# Side chains at the interface of a minibinder and a STAS/SEC14 domain protein

The target is a STAS/SEC14 domain-containing protein from Ignavibacteria: MSYNINYTDEFEYVKAVINGKWPENSAEMHKSILASCKGHAIPKLLIDVEGLEDNPTPLQDFNTIKLMQKLGYEKIHKIAVYDKLKNKNANDIFEGLAFNTNLKMRFFYNEQDALNFLLNK

The starting design is a 90-residue helical minibinder: MEKISEEEREKRKKLLRELRKELEFFEELVKEILSGGNGSDEDIRMLRKNLRFFVAIYDELLENGDFSIEDAEDLLEYMEDFKELIKRRA

Computed backbone of the complex, before any changes:
Amino acid sequence: MSYNINYTDEFEYVKAVINGKWPENSAEMHKSILASCKGHAIPKLLIDVEGLEDNPTPLQDFNTIKLMQKLGYEKIHKIAVYDKLKNKNANDIFEGLAFNTNLKMRFFYNEQDALNFLLNK
Amino acid sequence: MEKISEEEREKRKKLLRELRKELEFFEELVKEILSGGNGSDEDIRMLRKNLRFFVAIYDELLENGDFSIEDAEDLLEYMEDFKELIKRRA
């Protein structure tokens, strides 16, 4: 398996820590992440991707967003993605695409900033 | 013209149609944020990131030979119009 995910239920949000390499077909990964929010009345996700090795291309980002929409990620109230600062340029591209859709997704490079986004308005 | 299968050509046309739909949503979002006069600094920053996506995916598709400039002319036109608008508001 090219990646692994460790989940922690933090009461008001779910934390998912992903390590390894992006799979070519990410459908099972995104289904698993969505399922981790089962039982939350107002689902909130902190996704730590600091351990992922590669940056997707813009076309891969587009395909990922379409998959996430198909799976129902728009039902998640807020998604904070926590990553290394060196990936900011690539992450800005995905964040811009997410803004064009119904995904409440933002990237952060400080964990407290990510938590502030998730737990505040 | 390049020797690509009819199936591959149809997939590329479908991709361009999907991207055009996203660009049309982007144009409406720009109108709501900029023409209403109520756009926050955060909204404008996000519009710039959105534009960067369209520039980047266009460059990727051209580099890969996935479409011709003629096939994507509408996308190019929207991108140039928005680049100019953002430049003036910066």

The site on the target has two main stretches, T57 to K66 and K88 to T101, both mostly helical. P58, L59, F62, I93, L97 and F99 offer nonpolar surface, with charged K66, K88, D92 and E95 alongside.

All structures and binding effects here are computed, and none is measured. Each candidate is compared with the template, the best design so far.

## The middle of helix 2 and its neighbors

If N to Y at position 50 and F to Y at position 53 are applied to the binder, predicted binding goes down sharply. In the template, N50 hydrogen-bonds to target N100, and F53 sits among target P58, F62, I93 and L97. The candidate has no reliable pose, so crowding at 50 or a buried hydroxyl at 53 are only guesses.

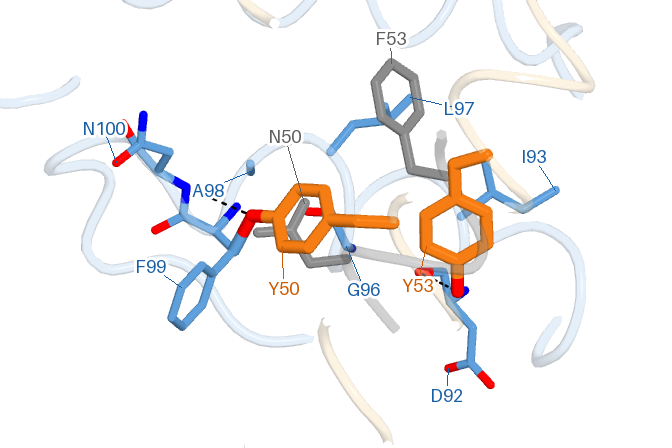
F to Y at 53 and N to Y at 50 near target I93, G96, L97 and N100, with old side chains gray, new ones orange and target residues blue. Dashes in these pictures mark polar contacts in a single prediction; the text follows the consensus of the predictions, so the two can differ.

The modeled complex suggests that L to R at position 29 with I to H at position 57 greatly loosens binding. L29 touches target F99, and I57 touches target P58, L59 and F62. Polar side chains may suit these greasy surfaces poorly, but the candidate's placement is too uncertain to tell.

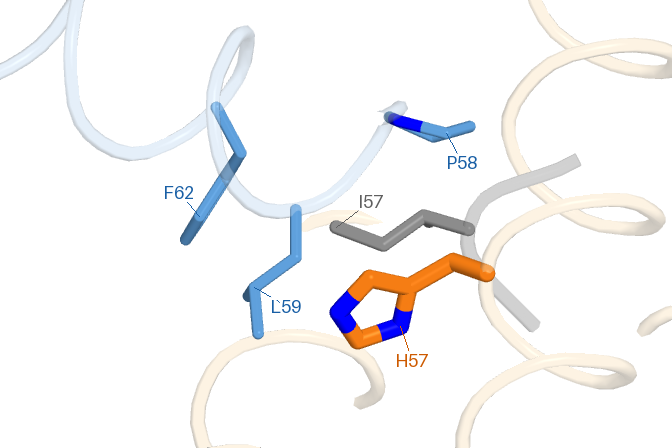
I to H at 57, with target P58, L59 and F62.

The sequence containing N to A at position 50 and I to V at position 57 is predicted to bind more tightly. A50 keeps target G96 but gives up the hydrogen bond to N100, while V57 keeps target P58 and L59 but leaves F62.

The pose shifts, and binder L15 and L19 lose their contacts. On helix 3, D71 gains target L59 and a salt bridge to K66, and D74 reaches target F62. The smaller side chains may let the binder settle differently, though neither can be credited alone. Both carry forward into the new template.

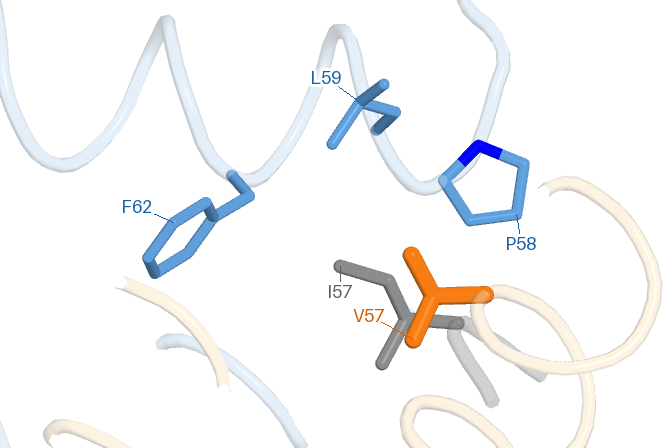
I to V at 57, with target P58, L59 and F62.

Think of A to R at position 50 with R to K at position 52 as a large downgrade to predicted binding. R50 hydrogen-bonds to the backbone of target G96 and reaches F99, and K52 retains the salt bridge to target D92. However, binder L47 loses target F99, and binder F82 and L85 lose target N100. A long arginine opposite glycine may wedge the surfaces apart.

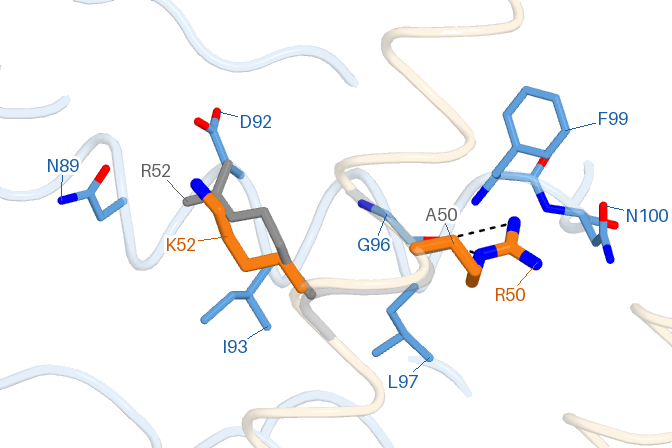
A to R at 50 and R to K at 52, with target D92, I93, G96 and F99.

With S to K at position 35 and F to L at position 53, the modeled grip on the target loosens greatly. Position 35 has no lasting contact either way. L53 keeps target I93 and L97 and adds G96, but loses P58 and F62, and binder K49 loses its salt bridge to target D92. Leucine seems too short to span both stretches of the site.

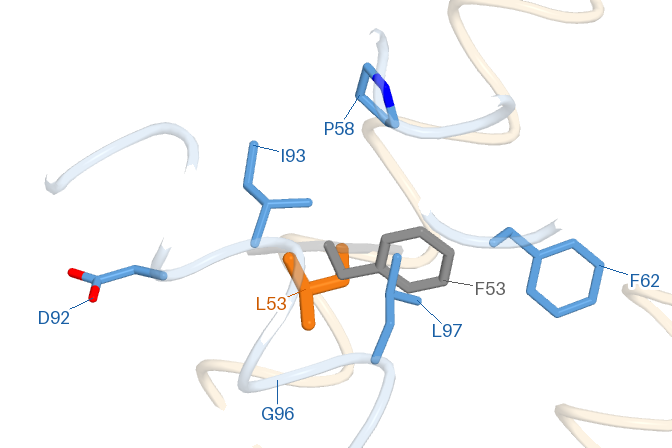
F to L at 53, with target P58, F62, I93 and L97.

## Flanking positions and the contacts around D92

Checked in silico, K to F at position 49 with L to D at position 75 looks like a major downgrade. K49 forms salt bridges with target D92 and E95, whereas F49 lies against target F99 and N100 in a different pose. D75 lacks the contact L75 makes with target F62. Losing either the charge pairing or the nonpolar contact could unseat the binder.

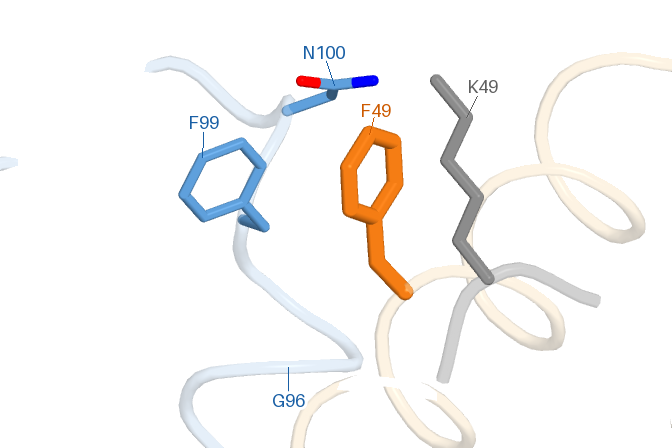
K to F at 49, with the old binder overlaid on the new pose near target G96, F99 and N100.

If E to F at position 42 and L to Y at position 47 are applied, predicted binding goes up. E42 has no persistent contact in the template, but F42 meets target F99, and Y47 preserves the leucine's contact with that ring. Surrounding F99 with aromatic side chains plausibly buries more nonpolar surface, although the two contributions cannot be separated. This candidate becomes the template.

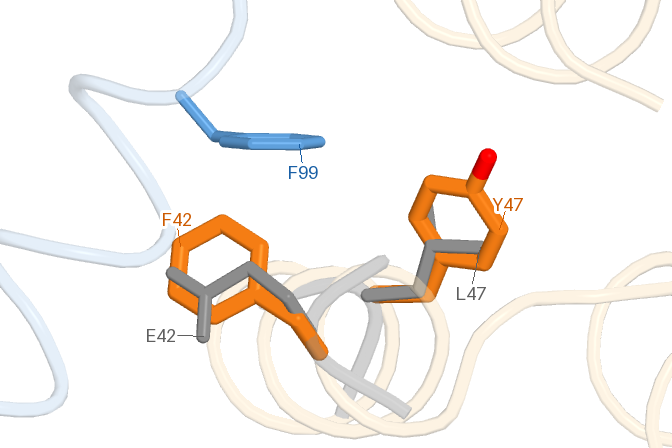
E to F at 42 and L to Y at 47, with target F99.

Modeling suggests that R to K at position 52 with L to F at position 61 loosens binding severely. F61 rests against target L59, which L61 only grazes. Yet K52 loses the salt bridge to target D92, and binder E60 no longer lies snugly against target T57. Lysine makes that bridge in the earlier R50 candidate, so its shorter reach is not a full explanation.

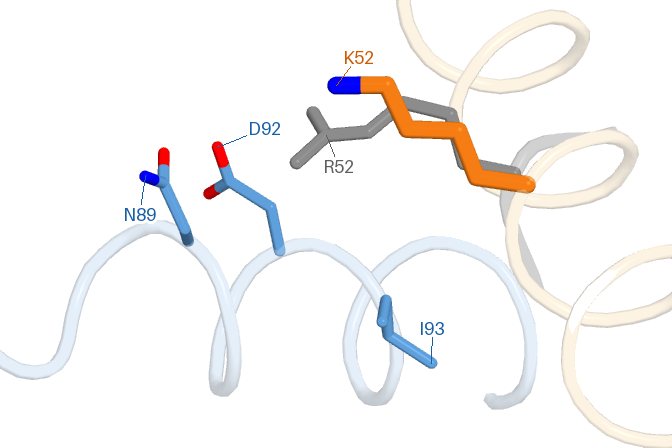
R to K at 52, with target N89, D92 and I93.

The sequence containing K to N at position 49 and F to L at position 53 is expected to bind far more loosely. Neutral N49 trades the salt bridges to target D92 and E95 for a hydrogen bond to the D92 backbone. Binder R52 also loses its bridge to D92 and meets target I93. L53 keeps target P58, I93 and L97 but misses F62, so both charged and nonpolar contacts suffer.

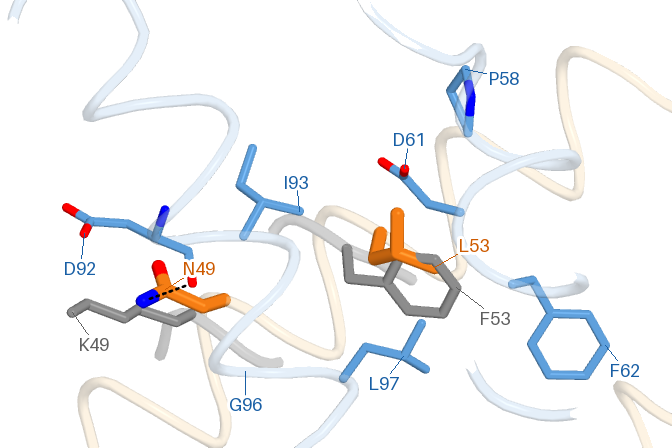
K to N at 49 and F to L at 53, with target P58, F62, D92, I93 and L97.

Count F to L at position 53 with L to F at position 61 as a steep downgrade to computed binding. This removes a central ring and adds one at the margin, by target L59. No dependable pose emerges, so contacts cannot explain the result.

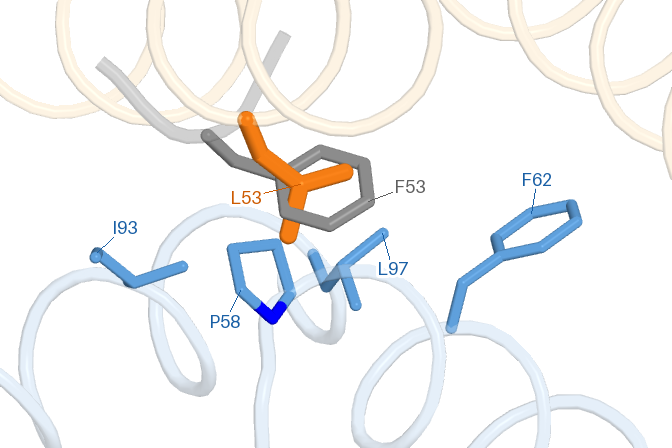
F to L at 53, with target P58, F62, I93 and L97.

The predicted grip of the candidate with K to N at position 49 and L to A at position 75 loosens considerably. A75 still touches target F62. N49 again bonds to the backbone of target D92, and the salt bridges from positions 49 and 52 disappear. One hydrogen bond appears to be a poor exchange for them, though the smaller A75 may also cost something.

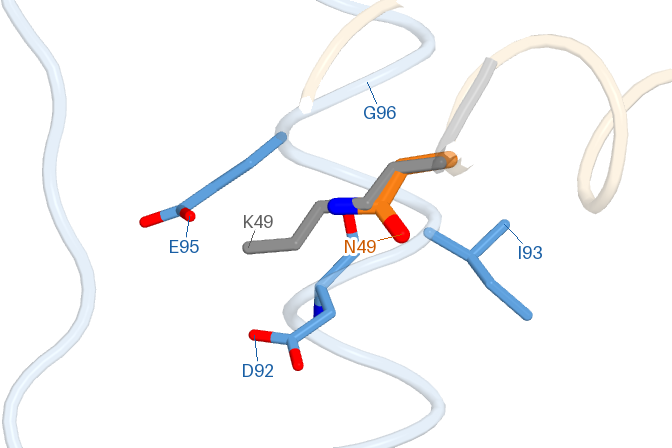
K to N at 49, with target D92, I93, E95 and G96.

In silico, K to N at position 49 with L to F at position 61 looks like a substantial downgrade. F61 meets target L59, and binder E60 again loses its close fit against target T57. As in the other N49 candidates, R52 gives up target D92 for I93, which suggests that K49 helps hold its neighbor's salt bridge in place.

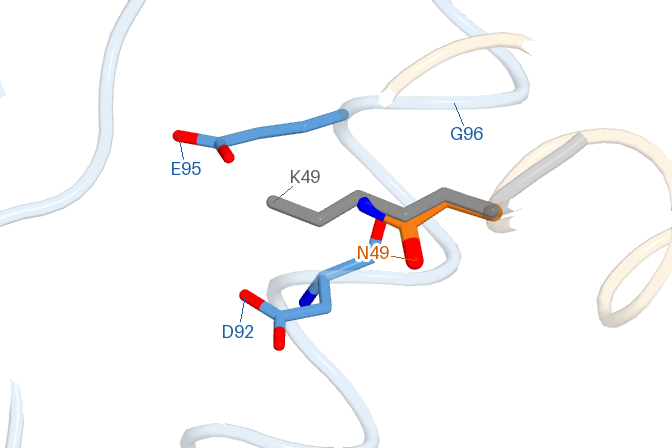
K to N at 49, with target D92, E95 and G96.

## The surface around P58, F62 and L97

If S to K at position 35 and F to L at position 53 are applied to the current template, predicted binding falls steeply, as on the earlier one. K35 makes no stable contact, and L53 retains only target I93 and L97. Binder A50 leaves target G96 and R52 loses target D92, so the disturbance seems to spread along helix 2.

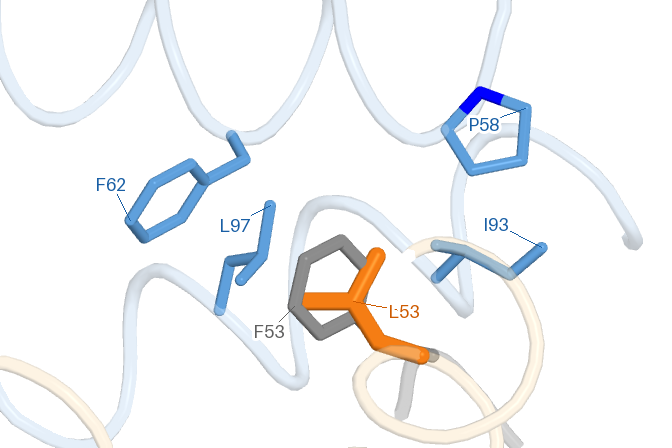
F to L at 53, with target P58, F62, I93 and L97.

The model suggests that F to L at position 53 with L to A at position 75 greatly loosens binding. Both original side chains touch target F62, so shrinking them together may leave it poorly covered. The candidate yields no trustworthy pose to confirm this.

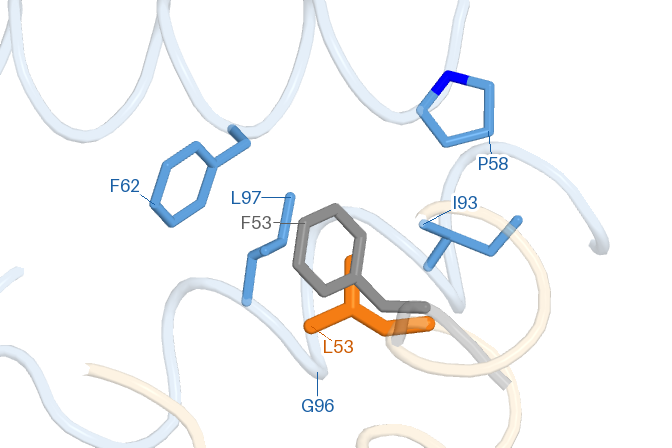
F to L at 53, with target P58, F62, I93, G96 and L97.

The sequence containing E to V at position 60 and L to H at position 75 is computed to bind much more loosely. E60 hydrogen-bonds to target T57 and the L59 backbone, which valine's side chain cannot do. Histidine also brings polarity to a position facing target F62. With the pose uncertain, either could be responsible.

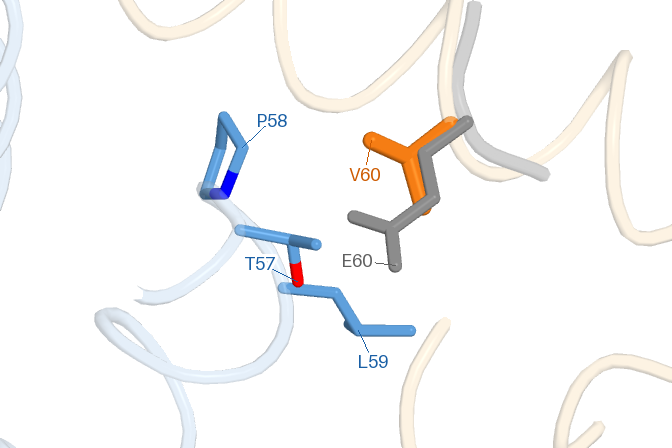
E to V at 60, with target T57, P58 and L59.

Think of R to K at position 45 with F to L at position 53 as a large predicted downgrade. Neither residue at 45 consistently touches the target. L53 again loses target P58 and F62, and binder A50 loses target G96. Leucine at 53 is never tested alone, but its poor showing with varied partners points to the missing ring.

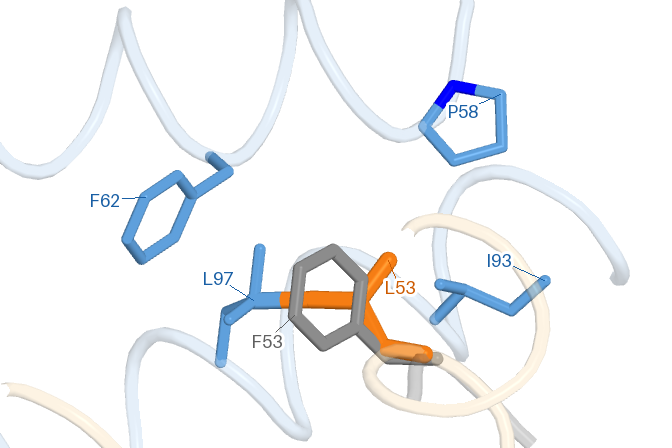
F to L at 53, with target P58, F62, I93 and L97.

With L to H at position 75 and F to W at position 82, the modeled grip loosens sharply. In the template, L75 touches target F62, and F82 lies against target F99 and N100. Tryptophan may be too bulky, but the other H75 candidate also fares badly, and there is no reliable pose to distinguish the causes.

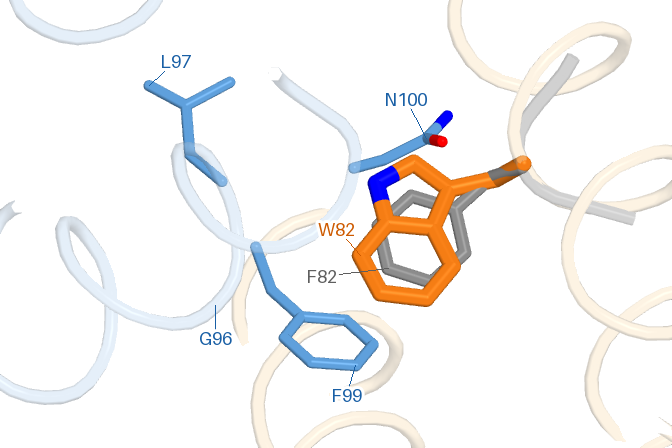
F to W at 82, with target G96, L97, F99 and N100.

## What this target wants from a binder

The best design carries A50, V57, F42 and Y47. It has a confidently modeled interface and is predicted to bind better than the start: MEKISEEEREKRKKLLRELRKELEFFEELVKEILSGGNGSDFDIRMYRKALRFFVAVYDELLENGDFSIEDAEDLLEYMEDFKELIKRRA

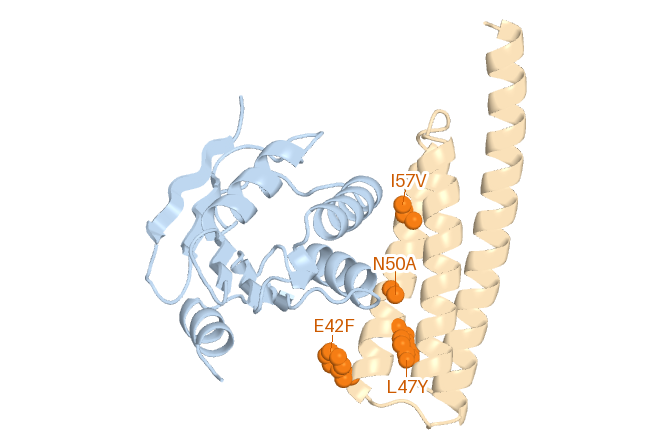
The final complex, with the target pale blue, the binder pale orange and side chains that differ from the start as orange spheres.

The predictions favor phenylalanine at binder position 53, spanning target P58, F62, I93 and L97. Beside it, they favor the compact pair of A50, facing target G96, and V57, facing target P58 and L59. Target F99 appears to suit a nonpolar, partly aromatic surround, supplied by binder F42, M46, Y47, F82 and L85. Binder L75 and Y78 help cover target F62.

At the edges, the favored design matches charges and hydrogen bonds. Binder K49 pairs with target D92 and E95 despite the nearby target K88, and R52 also pairs with D92. Binder E60 bonds to target T57 and the L59 backbone. Binder D71 and D74 pair with target K66, although neither is tested by replacement.

Since every replacement comes with a partner, the cautions are inferences. The predictions argue most consistently against leucine at 53 and against removing the charge at 49. They also disfavor bulk at 50 or 61, lysine at 52, and polar or very small side chains at 75. A new contact does not appear to pay when it comes with the loss of established ones nearby.